# Reshaping a nanobody against a putative nucleotidyltransferase

The target is a putative nucleotidyltransferase from Actinomycetes, possibly one domain of a longer protein. Every structure and outcome here is a computer model's view of the interface, not a laboratory measurement.

Target: MTDEEIDSIVGRIVEVARPERVLMFGSYAKGRATVNSDLDLLVVMPTDAPALVRASEVEPYLGGWAVPVDLHFVTAEELEEYGREEHHFLHSVLRSGQTLYQRDRESGA

Starting nanobody, the first current lead (residues numbered in sequence along the chain): QVQLQESGGGVVGPGGSLRLACAFSGRTSGIVKIAWFRQTPGEERDFVAAIRLNFGTTSYGDFVEGRFTITRDNAKNTVNLQMNFLKPEDTADYYCAAMEFGSEPDEYSYWGQGTQVTVSS

Computed backbone of the complex, before any changes:
């Protein structure tokens, strides 16, 4: 998957989901992706939905992908809380992932 | 809103070198690519070089022929264009431009004011 294709996927997610942050992780972030690798993206956005149903609220509006993309949806609170737990999946994402998009902070002190 | 400011233009002899800089500021989180274009009076803008901010991937117009190098200074929201072995044909106004996430291919939403490069014999 080319860098242009990855940026295009992120752009679609930003347009549809208006996330606070998008991180790439897994084999793509480590530079070890193969032809069989999925593009793993963590999408940080506010949501009241339980984790199991978050994808069904967003993915239908993305239109689908010609390449294998695996989307994970979390809140900023979940990322902060569970990202500090060494054995948690989100800790691994923060340690080895690459931020591809982060929303600008609003003006403030 | 993104602001772009070019610098580094000037007058040099054939075979000379110049280094252009594009400083970008404002709401830059949505910017995916920075590019350089050039234009001579009465002509369309020509693509010179581009760099993707997330990956550092570069591309160049065919006329560059390995003479120019685009780089990003990660510590300063700045993209530089090193131009070597300049020819009179490289005389033009040089513009930097920024592409947002979600844009159509090769669509640039923000443009600088330009900086003149003149290569005279």
């Amino acid at each position: 998957m080319t860098d242009e294709e990855i940026d295009s996927i992120v752009g679609r997610i930003v347009e549809v989901a208006r996330p606070e942050r998008v991180l790439m992780f897994g084999s793509y972030a480590k530079g070890r992706a193969t032809v069989n690798s999925d593009l793993d993206l963590l999408v940080v956005m506010p949501t009241d939905a339980p984790a199991l149903v978050r994808a069904s609220e967003v993915e239908p509006y993305l239109g689908g992908w010609a390449v294998p993309v695996d989307l994970h949806f979390v809140t900023a609170e979940e990322l902060e809380e569970y990202g500090r737990e060494e054995h948690h999946f989100l800790h691994s994402v923060l340690r080895s992932g690459q931020t591809l998009y982060q929303r600008d902070r609003e003006s403030g002190a | 809103q993104v602001q772009l400011q070019e610098s580094g233009g000037g007058v040099v002899g054939p075979g000379g070198s110049l280094r252009l800089a594009c400083a970008f500021s404002g709401r830059t989180s949505g910017i995916v690519k920075i590019a350089w274009f050039r234009q001579t009076p009465g002509e369309e803008r020509d693509f010179v070089a581009a760099i993707r901010l997330n990956f550092g991937t570069t591309s160049y117009g065919d006329f560059v022929e390995g003479r120019f190098t685009i780089t990003r200074d990660n510590a300063k929201n700045t993209v530089n264009l090193q131009m070597n072995f300049l020819k009179p044909e490289d005389t033009a106004d040089y513009y930097c431009a920024a592409m947002e996430f979600g844009s159509e291919p090769d669509e640039y939403s923000y443009w600088g004011q330009g900086t003149q490069v003149t290569v005279s014999s």

## F101Y

We are deciding which designs to keep, so should the F101Y mutant bind the target worse than the current lead? No, it is predicted to bind about the same, so the lead stays unchanged. Residue 101 is in CDR3, where Phe101 packs on target residues Asp7, Val10, Gly11 and Tyr101. Tyr101 of the binder keeps all of that packing, and its side chain adds a hydrogen bond to the backbone of target Leu100. The ring is preserved, which may be why little is lost; the contacts don't show why the extra bond brings no gain.

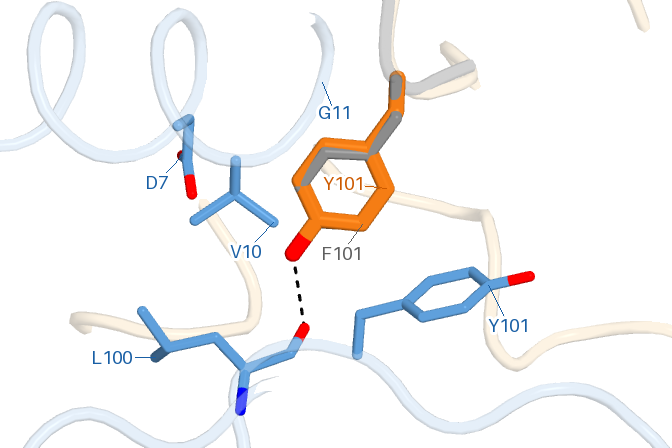
F101Y in close-up, with the old side chain gray, the new one orange and target residues Asp7, Val10, Gly11, Leu100 and Tyr101 blue. Throughout, dashed lines are the polar contacts of just the one model drawn; the description keeps to bonds found in a majority of the models.

## F55R

Compared with the current lead, does the F55R mutant improve binding to the target? No, predicted binding declines sharply, and Phe55 is kept. This CDR2 residue packs on target Asp3, Ile6, Asp7 and Leu100, a patch that mixes greasy and acidic side chains. With Arg55, the model finds no placement it trusts, so there are no new contacts to read. Arginine could attract the acids, but its charge probably suits the greasy part of the patch poorly.

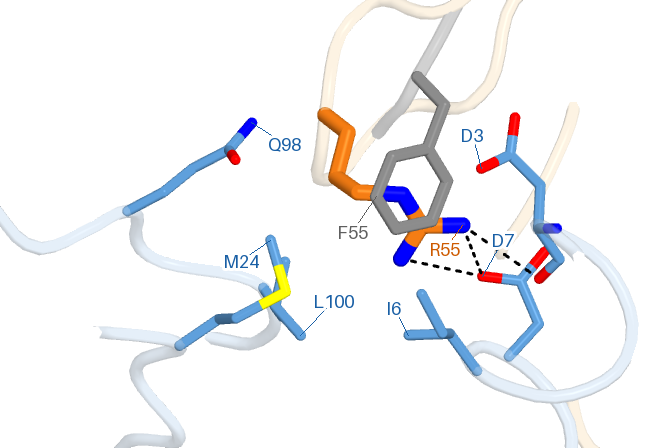
F55R in close-up, with target residues Asp3, Ile6, Asp7, Met24, Gln98 and Leu100.

## R52I

Does binding get worse or better with the R52I mutant? Worse, most likely, and by a large margin in the prediction; Arg52 stays. From CDR2, Arg52 packs on target Asp3 and Glu4 and forms salt bridges with Glu4 and Asp7. Ile52 leaves the model without a reliable pose. Isoleucine has no charge, so it cannot replace those salt bridges, and that is the likely reason for the fall.

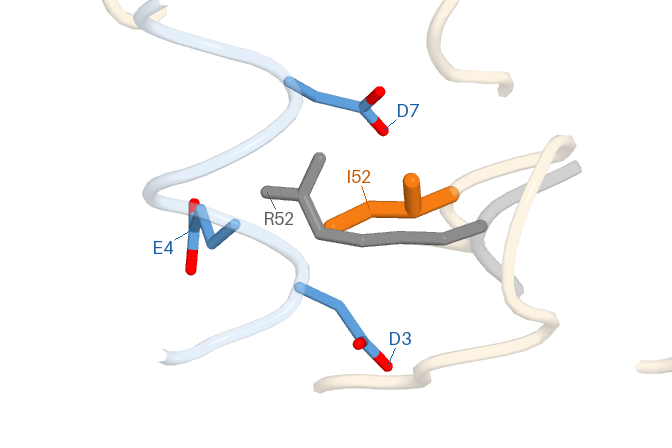
R52I in close-up, with target residues Asp3, Glu4 and Asp7.

## T57Y

Should the T57Y mutant bind the target worse than the current lead? Yes, much worse by prediction, so the swap is dropped. Thr57, also in CDR2, has one listed contact, a hydrogen bond to target Asp3. Tyr57 still carries a hydroxyl group, yet the model cannot settle the complex with any confidence. The side chain's much greater size is the likelier problem.

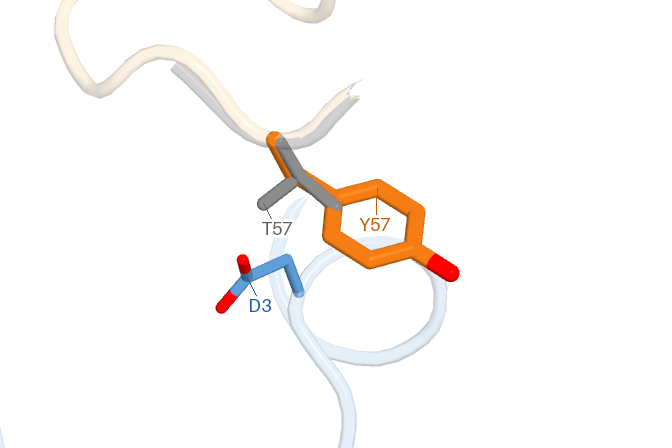
T57Y in close-up, laid onto the earlier design's pose, with target residue Asp3.

## S29I + T57Y

Has the S29I + T57Y mutant improved on the current lead? No, its computed binding is far weaker, and neither swap is carried forward. In CDR1, the Ser29 side chain hydrogen-bonds to target Asp104 and to the backbone of Gln102 and Asp104. In CDR2, Thr57 bonds to Asp3. With both swaps in place, no dependable interface emerges. T57Y is predicted to do similar harm alone, so this result cannot say how much Ile29 adds, although isoleucine cannot make the serine's side-chain hydrogen bonds.

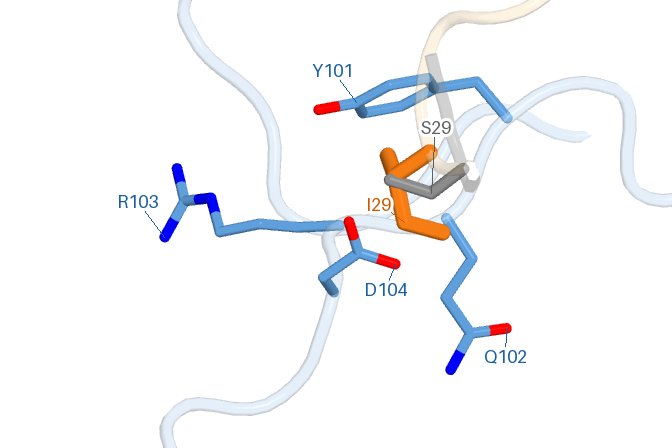
S29I in close-up, laid onto the earlier design's pose, with target residues Tyr101, Gln102, Arg103 and Asp104.

## S29G + T57S

With S29G + T57S, does binding to the target get worse or better? Better, most likely, and both swaps enter the current lead. Gly29 has no side chain to make serine's hydrogen bonds, but its backbone now bonds to the backbone of target Gln102. Ser57 keeps the bond to Asp3 that Thr57 made. Both new residues are smaller than the old ones, which may allow a closer fit. The swaps came together, so the predicted gain cannot be assigned to either.

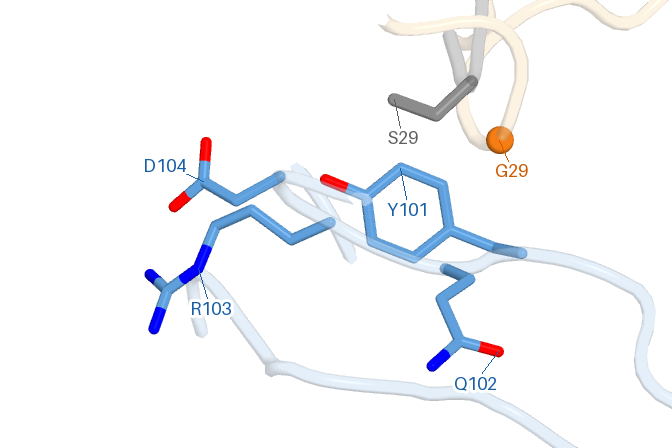
S29G in close-up, with target residues Tyr101, Gln102, Arg103 and Asp104.

## S57I

Is the S57I mutant expected to bind worse than the current lead? Yes, far worse in the prediction, so Ser57 remains. The serine's contact is its hydrogen bond to target Asp3. Ile57 yields no pose worth trusting. Isoleucine is nonpolar and cannot make that bond with its side chain, which probably leaves the acid poorly matched.

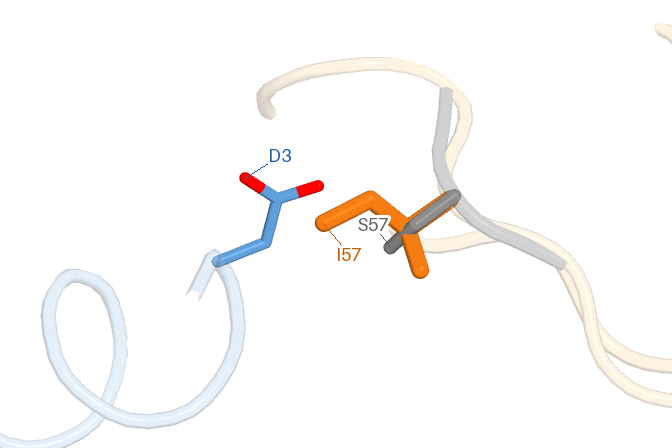
S57I in close-up, laid onto the earlier design's pose, with target residue Asp3.

## F55H

Does the F55H mutant improve binding over the current lead? No, the model expects a steep decline, and Phe55 is retained. In this lead, Phe55 packs on target Met24 as well as Asp3, Ile6, Asp7 and Leu100. His55 is still aromatic, but the predicted complex is no longer clear. Histidine is smaller and more polar than phenylalanine, so it is probably a weaker partner for Ile6, Met24 and Leu100.

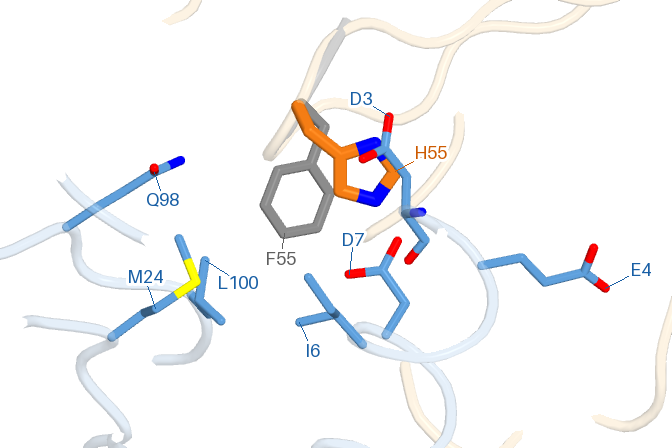
F55H in close-up, laid onto the earlier design's pose, with target residues including Asp3, Ile6, Asp7, Met24 and Leu100.

## G29L

Would the G29L mutant make binding worse or better? Worse, most likely, with a large predicted drop; Gly29 stays in the lead. Gly29 meets target Gln102 through a hydrogen bond between the two backbones. Once Leu29 is there, the model offers no convincing arrangement. Leucine puts a bulky, greasy side chain where there was none, and crowding is a plausible cause.

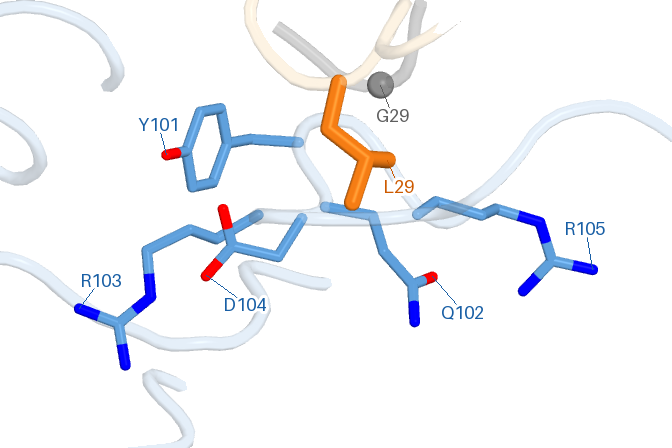
G29L in close-up, laid onto the earlier design's pose, with target residues including Tyr101, Gln102, Arg103 and Asp104.

## F101Y on the S29G + T57S background

Should F101Y, now made in the updated lead, bind worse than that lead? No, it is predicted to bind better, and Tyr101 is carried forward. The binder's Tyr101 keeps the packing on target Asp7, Val10, Gly11, Leu100 and Tyr101. Its side chain also hydrogen-bonds to Asp7 and to the backbone of Leu100. Elsewhere, Arg52 loses its salt bridge with Glu4 and Asn54 its bond to Asp7. The bond to Asp7 was absent when this swap was made in the starting design, and it may help explain the different result.

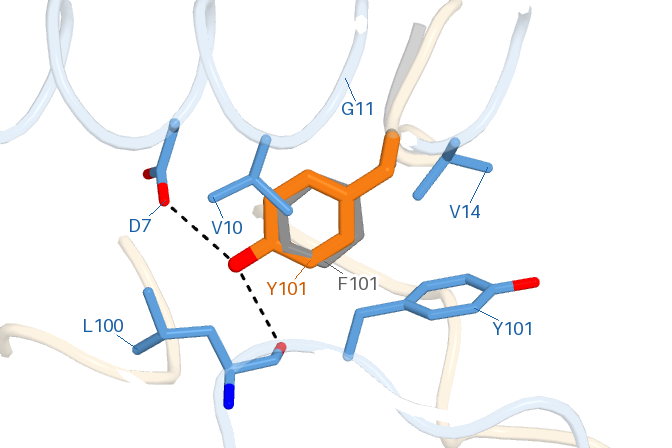
F101Y in close-up in the updated lead, with target residues Asp7, Val10, Gly11, Val14, Leu100 and Tyr101.

## Y101Q + G102S

Has binding improved in the Y101Q + G102S mutant, compared with the current lead? No, the prediction is a large decline, and both CDR3 swaps are set aside. Gln101 packs only on target Val10 and Tyr101. It bonds to the backbone of Gly11 and Leu100 but loses the bond to Asp7. Next to it, Gly102 lies near Gly11 and Glu15, while Ser102 lies near Gly11 alone. Phe55 also loses Met24, although Asn54 regains a bond to Asp7. Losing the aromatic ring probably hurts, but the share due to Ser102 is unknown.

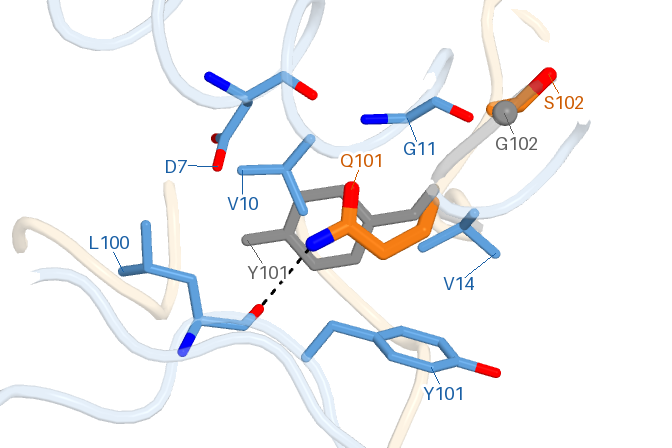
Y101Q + G102S in close-up, with target residues Asp7, Val10, Gly11, Val14, Leu100 and Tyr101.

## R27N + R52G

Does the R27N + R52G mutant bind worse or better? Worse, most likely, and by a wide predicted margin, so both arginines stay. In CDR1, Arg27 packs on target Asp104 and its side chain bonds to that residue's backbone; Asn27 keeps only the packing. In CDR2, Arg52 packs on Asp3 and Glu4 and forms a salt bridge with Asp7, while Gly52 holds no lasting contact. Asn54 gains a bond to Asp7, but bonds from Asn54 to Leu100, Ser57 to Asp3 and Tyr101 to Asp7 disappear. Losing the charge at 52 is a likely contributor, though the pair does not separate the two effects.

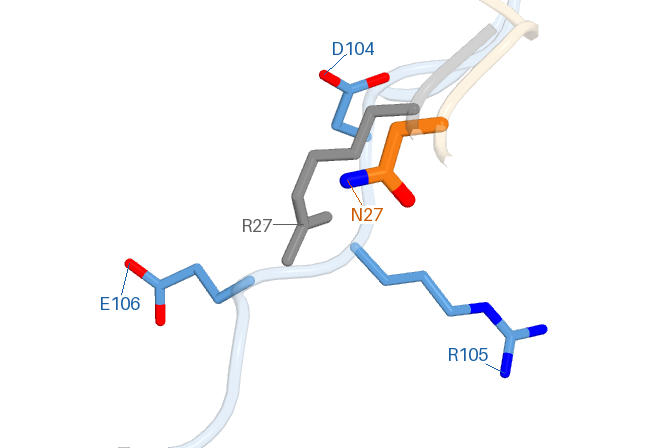
R27N in close-up, with target residues Asp104, Arg105 and Glu106.

## F55Y

Should the F55Y mutant bind the target worse than the current lead? Yes, much worse by prediction, and Phe55 holds its place. The swap keeps the ring and adds one hydroxyl group. Even so, the packing on target Asp3, Ile6, Asp7, Met24 and Leu100 gives way to a complex the model cannot place with certainty. The added polar group may be unwelcome in this patch, but the contacts do not explain so large a drop.

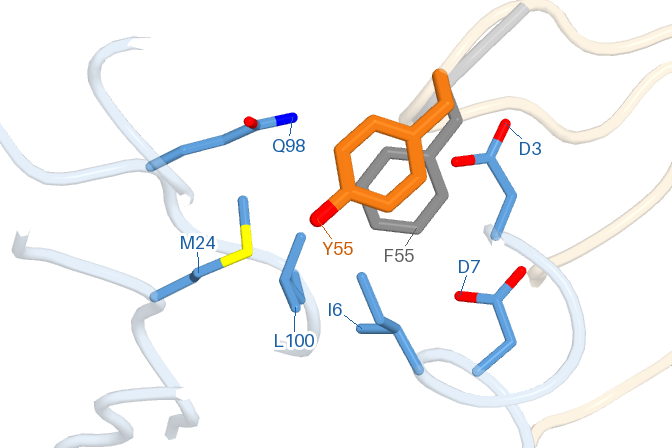
F55Y in close-up, laid onto the earlier design's pose, with target residues Asp3, Ile6, Asp7, Met24, Gln98 and Leu100.

## S57Y

Is the S57Y mutant an improvement on the current lead? No, binding is predicted to fall far, so Ser57 stays. Here Ser57 both packs on target Asp3 and hydrogen-bonds to it. Tyr57 leaves the modelled interface unresolved. Since tyrosine also has a hydroxyl group, its bulk is again the more likely trouble.

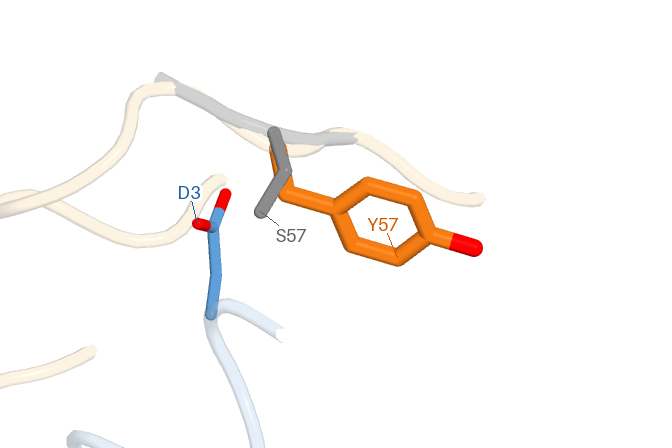
S57Y in close-up, laid onto the earlier design's pose, with target residue Asp3.

## G26S + G29A

Would G26S + G29A make binding worse or better? Worse, most likely, and heavily so in the prediction; both glycines remain. These are CDR1 positions. Gly26 lies at the edge of target Asp104, and Ser26 has no stable contact. Gly29 makes backbone hydrogen bonds to Gln102 and Asp104, whereas Ala29 only grazes Tyr101, Gln102 and Asp104. Even alanine's small side chain may disturb this close backbone pairing, but the two swaps were not separated.

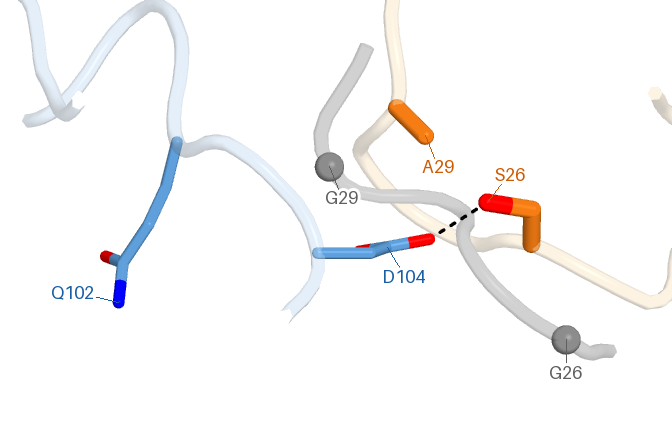
G26S + G29A in close-up, with target residues Gln102 and Asp104.

## R27F

Should the R27F mutant bind worse than the current lead? No, the model expects it to bind better, and Phe27 joins the lead. Arg27 packs on target Asp104 and bonds to its backbone. Phe27 gives up that bond but packs across Gln102, Arg103 and Asp104. Nearby, the backbone of Gln1 gains a hydrogen bond to Asp104, and the binder's Tyr101 now also packs on Val14. The broader packing of a large aromatic side chain may outweigh the lost bond.

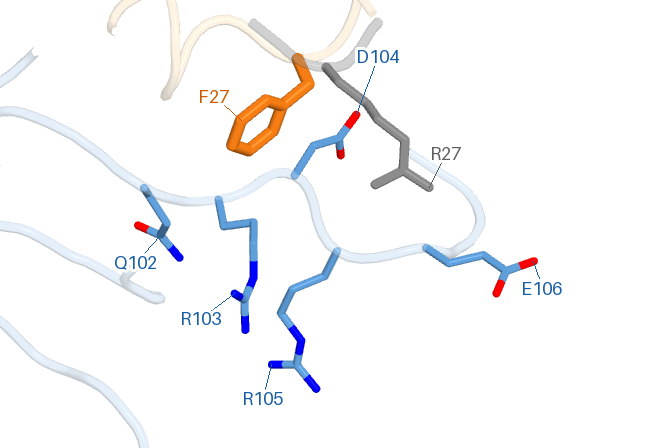
R27F in close-up, with target residues Gln102, Arg103, Asp104, Arg105 and Glu106.

## V32L

Does the V32L mutant improve binding over the current lead? No, a plain decline is predicted, and Val32 is kept. Val32, in CDR1, packs on target Asp7; Leu32 scarcely reaches it. The binder's Tyr101 also loses its packing on Leu100 and its bond to that residue's backbone. Leucine is slightly larger than valine, so it may unsettle its surroundings, including Tyr101.

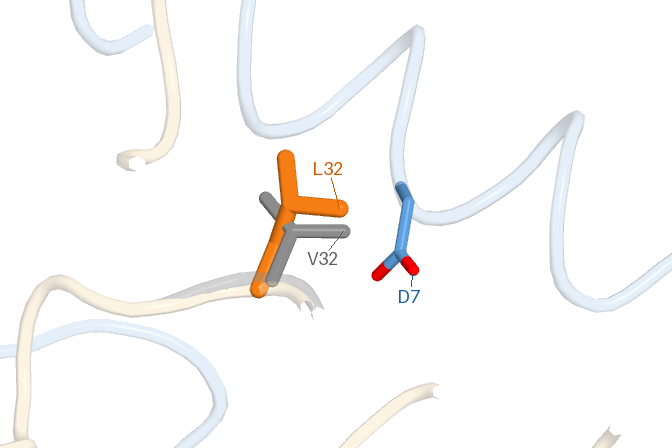
V32L in close-up, with target residue Asp7.

## R52E

With R52E, does binding get worse or better? Worse, most likely, by a large predicted margin, so Arg52 stays. In the current lead, Arg52 packs on target Asp3, Glu4 and Asp7 and forms a salt bridge with Asp7. With Glu52, the model has no firm answer for how the partners meet. Glutamate puts a negative charge among three acids, so repulsion is the likely cause.

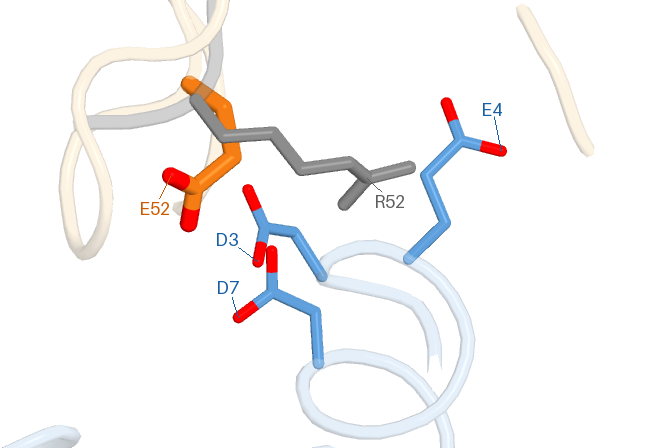
R52E in close-up, with target residues Asp3, Glu4 and Asp7.

## The overall best

The best design overall carries R27F + S29G + T57S + F101Y, and its predicted binding is far better than that of the starting nanobody.

Final design: QVQLQESGGGVVGPGGSLRLACAFSGFTGGIVKIAWFRQTPGEERDFVAAIRLNFGSTSYGDFVEGRFTITRDNAKNTVNLQMNFLKPEDTADYYCAAMEYGSEPDEYSYWGQGTQVTVSS

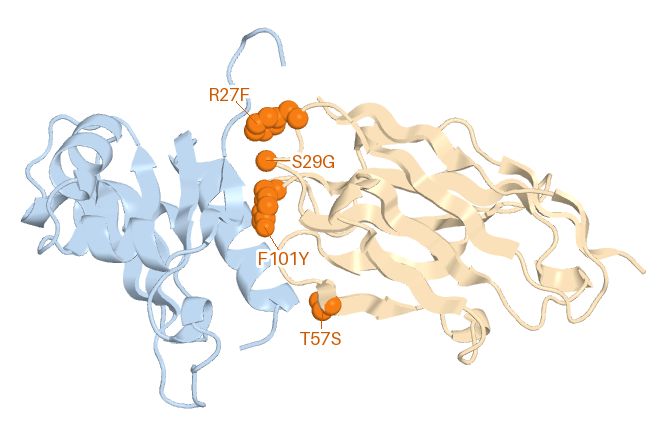
The whole final complex, with the target pale blue, the binder pale orange and the side chains that differ from the start shown as orange spheres.

## What this target wants from a binder

The predictions favor a binder that meets the target's acidic helix with one well-placed positive charge and surrounds it with aromatic packing and small, close-fitting residues.

At position 52, keep arginine facing Asp3, Glu4 and Asp7. Isoleucine and glutamate both fare far worse there, as does glycine when paired with R27N. At 55, keep phenylalanine against Ile6, Met24 and Leu100; arginine, histidine and even tyrosine are all predicted to be much poorer.

Position 57 favors a small side chain with a hydroxyl group that can bond to Asp3. Serine and threonine both manage this, while tyrosine is probably too big and isoleucine lacks the hydroxyl. At 29, glycine suits the backbone pairing with Gln102, and serine is workable. Leucine is strongly disfavored; isoleucine and alanine appear only in failed pairs, so their own effects remain uncertain.

Position 101 wants an aromatic ring over Asp7, Val10 and Gly11. Tyrosine matches phenylalanine in the starting design and beats it in the later lead, so its advantage depends on the surroundings. Position 27 favors phenylalanine over arginine beside Gln102, Arg103 and Asp104, which shows that an acidic neighbor does not always call for a positive charge. At 32, valine is preferred to leucine.

Above all, avoid removing or reversing the charge at 52, adding polarity at 55, or putting bulk at 29 or 57.